Side-chain changes in a nanobody directed at threonine--tRNA ligase

The surface covered by the nanobody (VHH) lay mainly on neighbouring helices of a eumetazoan threonine--tRNA ligase. It combined a small hydrophobic patch with histidine, threonine and serine side chains and several charged residues. All structures and outcomes were computed rather than measured, each effect resting on a prediction model's assessment of the interface.

Target sequence: MIHRAILGSVERMLAILAENYAGKWPFWLSPFQVMVIPTGASTEDYAKEVQRIIHEHGFMVDVDTDQGTTFSKKIRKAQLAQYNFILVVGDREKQNSTVNIRTRDSKQHGERSLTELVSRLSELCESRVRNAEEVF

Starting nanobody: QVQLQESGGGLVQAGGSLRLSCAASGSINSGPVMGWYRQAPGKQREFVAISSRRLPTYAGSVKGRFTISRDNAKNTVYLQMNSLEPEDTAVYYCNVNQDGETYWGQGTQVTVSA

Numbering ran sequentially along each chain, without an antibody scheme. Initially, the binder's CDR2 lay against target Ile53, Glu56 and His57, and its CDR1 and CDR3 met the helix bearing Thr115, Glu116, Val118 and Ser119. In the binder framework, Tyr37 hydrogen-bonded to target Thr115, and Phe47 rested on target Ile53 and Leu114. Every change was made in the binder, on the running best.

With threonine in place of Pro56 in CDR2, the first design was more likely to bind, by the model, and became the running best. Proline had made no stable contact, and threonine only grazed target Glu56 and His57. However, binder Ile50 gained contact with target Val118, and binder Leu55 replaced Arg54 against target His57. Removing proline's backbone constraint may have let the loop settle differently.

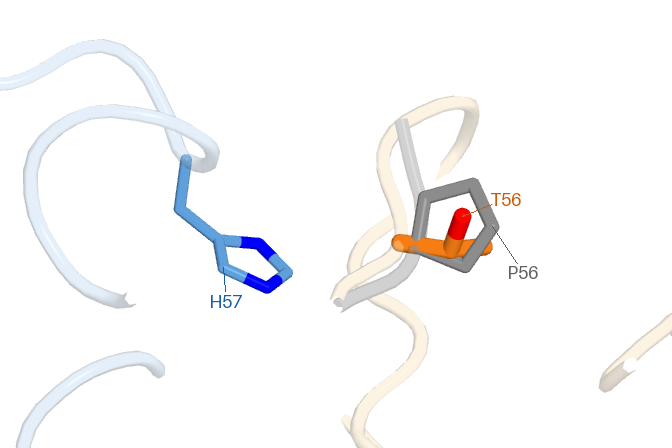
Threonine in place of Pro56 near target His57, with the old side chain gray, the new one orange and the target blue. Here and below, any dashes link polar atoms that lie close in one sampled model; the description keeps to bonds found in a majority of the models.

Histidine in place of Val33 in CDR1 was expected to reduce affinity greatly and was discarded. Valine had rested against target Val118 and Ser119, whereas the variant could not be placed reliably. A larger, polar ring probably suited this partly hydrophobic spot poorly.

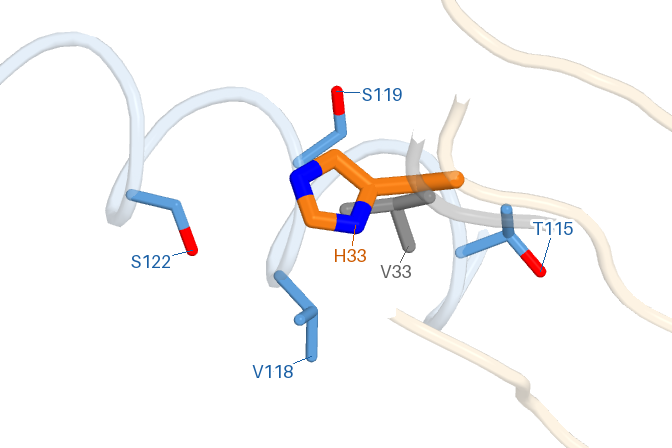
Histidine in place of Val33, with target Thr115, Val118, Ser119 and Ser122.

A design with glutamine in place of Ile50, leucine in place of Ser51 and isoleucine in place of Leu55 was far less likely to bind, by the model, and was dropped. Binder Ile50 had touched target His57, Leu114, Thr115 and Val118, while Leu55 leaned on that histidine and Ser51 skimmed it. No dependable binding mode remained. A polar amide on the hydrophobic patch was a plausible cause, although these CDR2 changes were not separated.

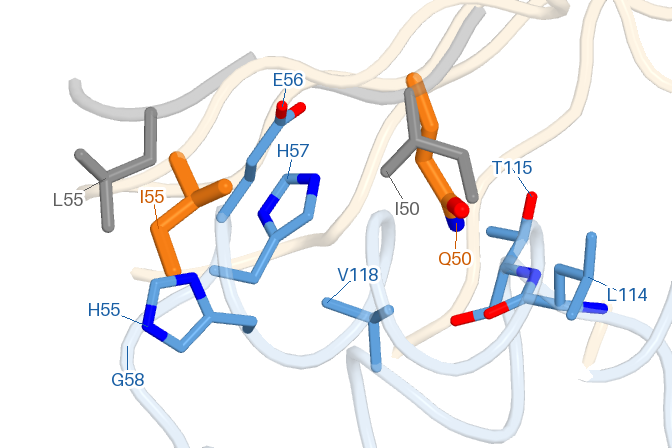
Glutamine in place of Ile50 and isoleucine in place of Leu55, overlaid on the earlier pose near target His57, Leu114, Thr115 and Val118.

Isoleucine in place of Val33 with leucine in place of Gly35 was expected to reduce affinity sharply, and neither was kept. Binder Val33 had contacted target Val118 and Ser119, and Gly35 had just reached target Thr115; the new complex was uncertain. There may have been little room for a side chain at the glycine.

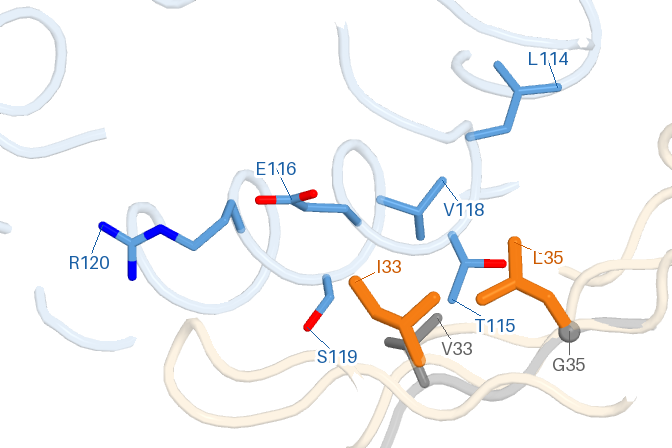
Isoleucine in place of Val33 and leucine in place of Gly35, overlaid on the earlier pose near target Thr115, Val118 and Ser119.

Asparagine in place of Ile50 and threonine in place of Leu55 made binding much less likely, by the model, so the running best stood. Both original side chains had lain against target His57, and the variant had no trustworthy placement. Shorter, more polar replacements presumably covered the histidine and adjoining hydrophobic patch less well.

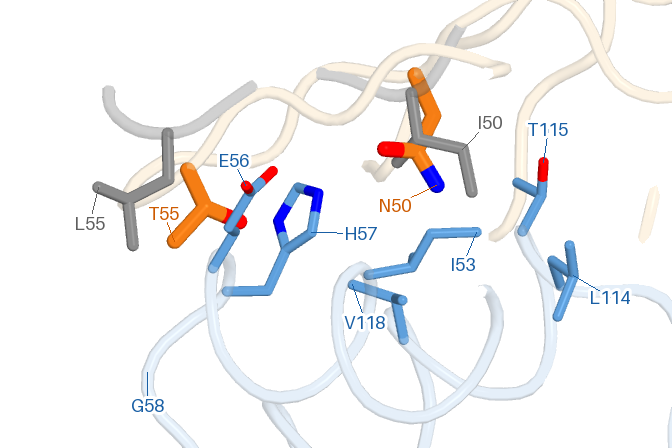
Asparagine in place of Ile50 and threonine in place of Leu55, overlaid on the earlier pose near target Ile53, His57, Leu114 and Val118.

Serine in place of Thr57, valine in place of Asn97 and asparagine in place of Asp99 were together expected to enhance affinity greatly, and all were carried forward. Binder Ser57 still touched target Ile53, Glu56 and His57, but hydrogen-bonded to His57 instead of Arg52 and Glu56. In CDR3, Val97 gave up a side-chain hydrogen bond to target Ser119, kept the backbone one and added contact with Thr115. Binder Asn99 formed a backbone hydrogen bond to target Glu123, which aspartate had scarcely reached, and binder Thr102 settled against target Glu116. Removing a negative charge beside an acidic helix may have helped, but no change could be credited alone.

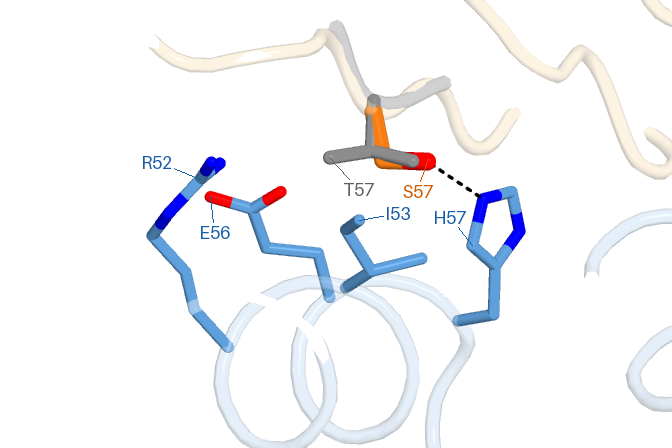
Serine in place of Thr57, with target Arg52, Ile53, Glu56 and His57.

With phenylalanine in place of Val33 and glutamate in place of Gly35, the next design was far less likely to bind, by the model, and was set aside. No reliable arrangement replaced the old contacts with target Thr115, Val118 and Ser119. This again suggested limited room between CDR1 and the helix, whose acidity might also have disfavored glutamate.

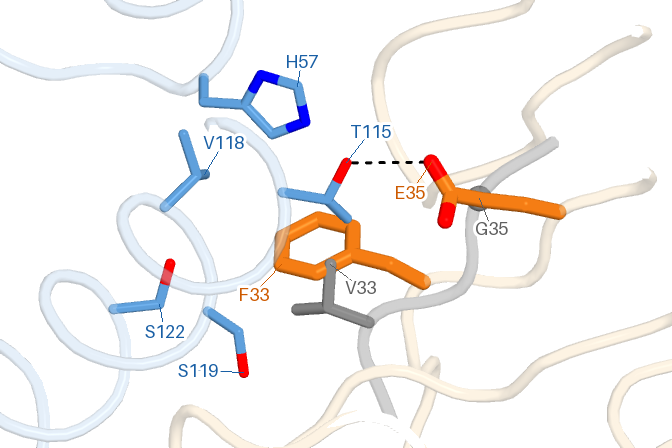
Phenylalanine in place of Val33 and glutamate in place of Gly35, with target His57, Thr115, Val118 and Ser119.

Valine in place of Ser57 and arginine in place of Ala59 were expected to reduce affinity and were not retained. Valine preserved the packing but lacked a hydroxyl to bond with target His57. Arginine made a salt bridge to target Glu49, which alanine had only brushed, and the framework gained contacts with target Gln95 and Ser97. Binder Lys63 moved away from the like charge of target Arg52 but lost its salt bridge to Glu56, and binder Val97 lost its backbone bond to target Ser119. The losses apparently outweighed the gains.

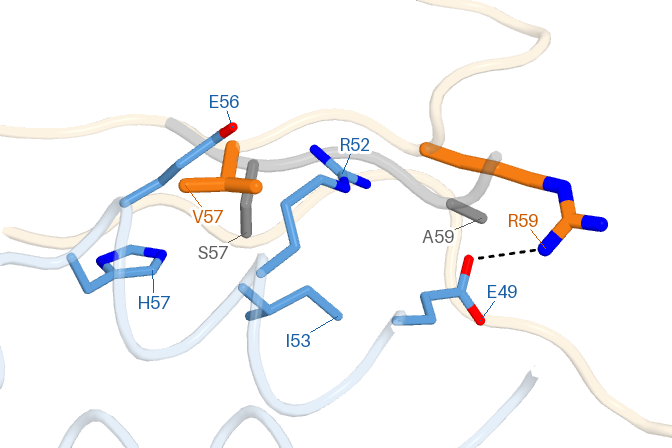
Valine in place of Ser57 and arginine in place of Ala59, with target Glu49, Arg52, Ile53, Glu56 and His57.

Leucine in place of Ile50 left predicted affinity about the same and was not adopted. It kept contact with target His57 and Thr115 and exchanged Leu114 for Val118. Binder Ser57 meanwhile traded packing against target Glu56 and His57 for a hydrogen bond to Glu56. An aliphatic side chain of equal size seemed sufficient here.

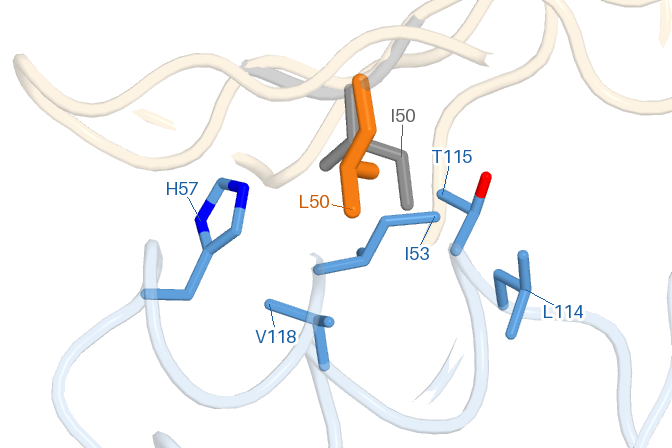
Leucine in place of Ile50, with target Ile53, His57, Leu114, Thr115 and Val118.

A design with valine in place of Ser51 was about as likely to bind, by the model, and the running best was unchanged. Either residue only skimmed target His57, consistent with a minor role.

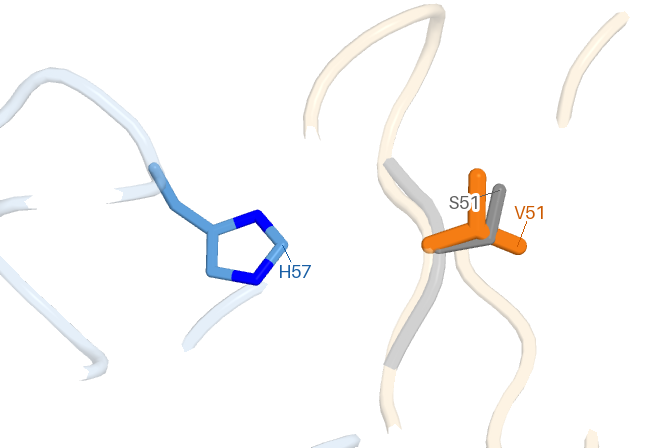
Valine in place of Ser51, with target His57.

Alanine in place of Pro32 and valine in place of Tyr58 gave a design more likely to bind, by the model, which became the running best. Binder position 32 had no lasting contact before or after, and position 58 kept its backbone hydrogen bond to target Arg52. Elsewhere, binder Val33 gained target Thr115, binder Ile50 lost target Leu114, and binder Ser57 exchanged some packing for a hydrogen bond to target Glu56. These shifts did not clearly explain the gain.

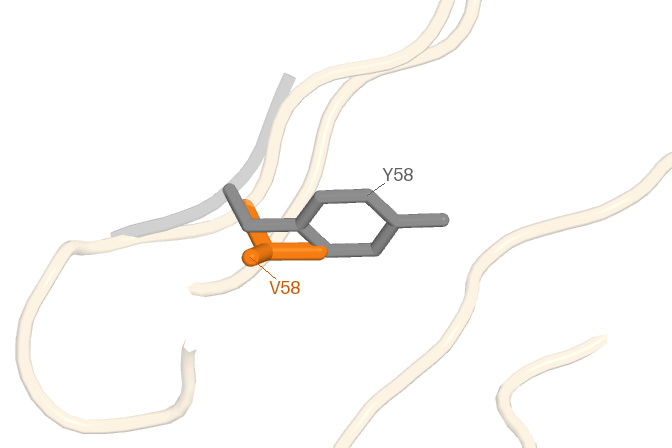
Valine in place of Tyr58, with no target residue close enough to be drawn.

Isoleucine in place of Val33 with asparagine in place of Val58 was expected to leave affinity essentially unchanged, and neither was kept. Isoleucine met the same target Thr115, Val118 and Ser119, and the backbone bond to target Arg52 persisted. This tolerance pointed to leucine at binder position 35 as the likelier problem in the earlier pairing.

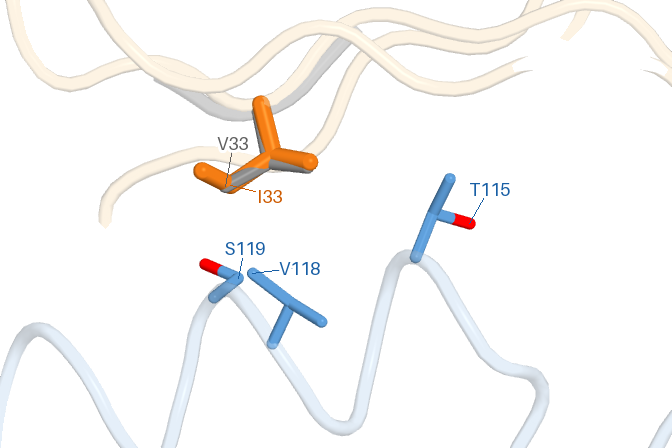
Isoleucine in place of Val33, with target Thr115, Val118 and Ser119.

Arginine in place of Leu55, tyrosine in place of Val58 and alanine in place of Val97 made binding less likely, by the model, and were dropped. Arginine still lay against target His57, and tyrosine kept the backbone bond to target Arg52. Alanine touched target Thr115 and made a backbone bond to Ser119, but lost valine's packing against Glu116 and Ser119. The reduced coverage may have mattered, as may the return to tyrosine.

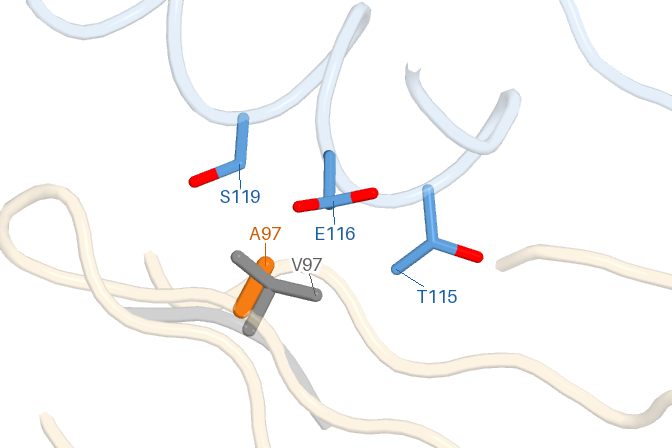
Alanine in place of Val97, with target Thr115, Glu116 and Ser119.

Threonine in place of Met34 and tyrosine in place of Asn95 were expected to reduce affinity greatly and were rejected. Binder position 34 lost its marginal contact with target Thr115. In CDR3, asparagine had hydrogen-bonded to that threonine; tyrosine still touched it but bonded to target Ser113 and Glu116 instead. Binder Asn99 also lost its bond to target Glu123. The bulky ring may have displaced CDR3, although an effect of losing methionine could not be excluded.

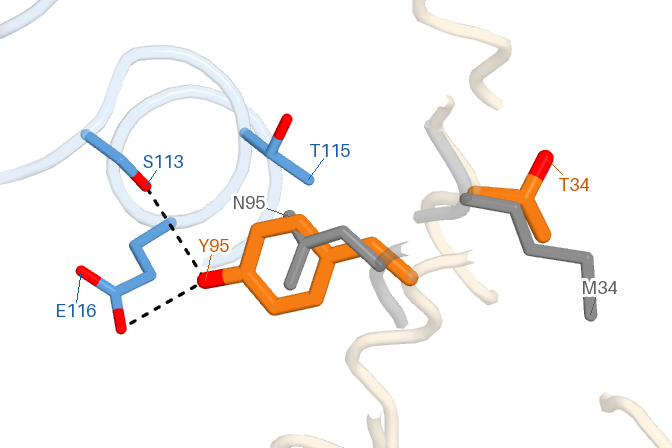
Tyrosine in place of Asn95 and threonine in place of Met34, with target Ser113, Thr115 and Glu116.

With serine in place of Arg53 and glycine in place of Leu55, binding was about as likely, by the model, and the running best stood. Serine lost arginine's salt bridge to target Glu126, and glycine replaced leucine's packing against target His57 with a backbone hydrogen bond. Binder Arg54 now lay against that histidine and bonded to the backbone of target His57 and Gly58, which may have compensated.

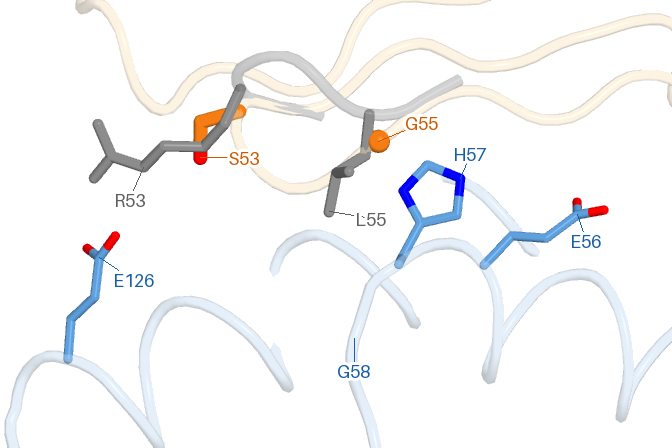
Glycine in place of Leu55 and serine in place of Arg53, with target Glu56, His57, Gly58 and Glu126.

Asparagine in place of Arg53, tyrosine in place of Leu55 and tyrosine in place of Asn95 were expected to reduce affinity severely and were discarded. The original residues had engaged target Glu126, His57 and Thr115, respectively, but the variant's position was too uncertain to assign contacts. Binder Tyr95, shared with an earlier large loss, was a suspect, though never tested alone.

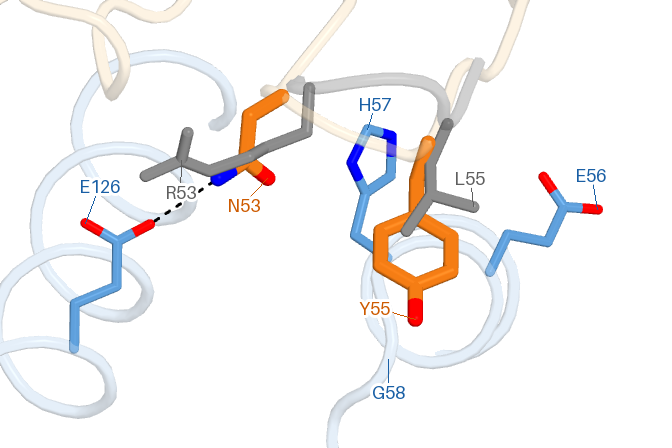
Tyrosine in place of Leu55 and asparagine in place of Arg53, with target Glu56, His57, Gly58 and Glu126.

The best design overall carried Ala32, Thr56, Ser57, Val58, Val97 and Asn99. Its interface was confidently predicted, and it was far more likely to bind, by the model, than the starting nanobody.

Final nanobody: QVQLQESGGGLVQAGGSLRLSCAASGSINSGAVMGWYRQAPGKQREFVAISSRRLTSVAGSVKGRFTISRDNAKNTVYLQMNSLEPEDTAVYYCNVVQNGETYWGQGTQVTVSA

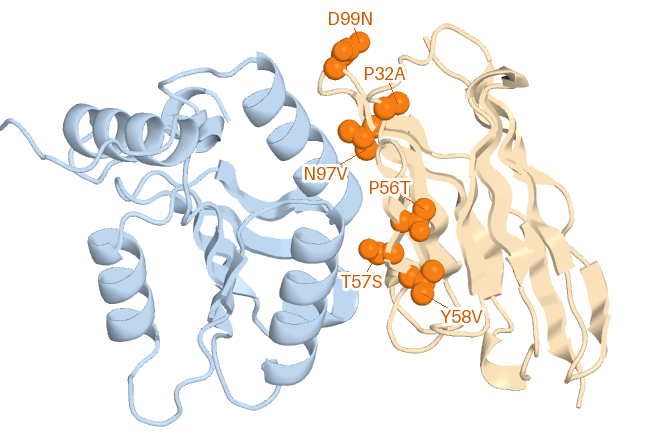
The whole final complex, with the target pale blue, the binder pale orange and side chains that differ from the start as orange spheres.

The predictions favored a binder built around target His57 and Thr115. Medium aliphatic side chains suited the Thr115 helix: valine or isoleucine at binder position 33, isoleucine or leucine at 50, and valine at 97. Binder Tyr37 and Asn95 hydrogen-bonded to that threonine, and Phe47 covered target Ile53 and Leu114, although neither framework residue was varied. The favored combination also had a small hydroxyl at binder position 57 facing target His57, neutral asparagine at 99 facing target Glu123, and no proline at 56. Binder positions 51, 53, 55 and 58 accepted some variation. Judged mostly from combined changes, the features to avoid were rings at 33, large side chains at 35, polar amides at 50 and tyrosine at 95.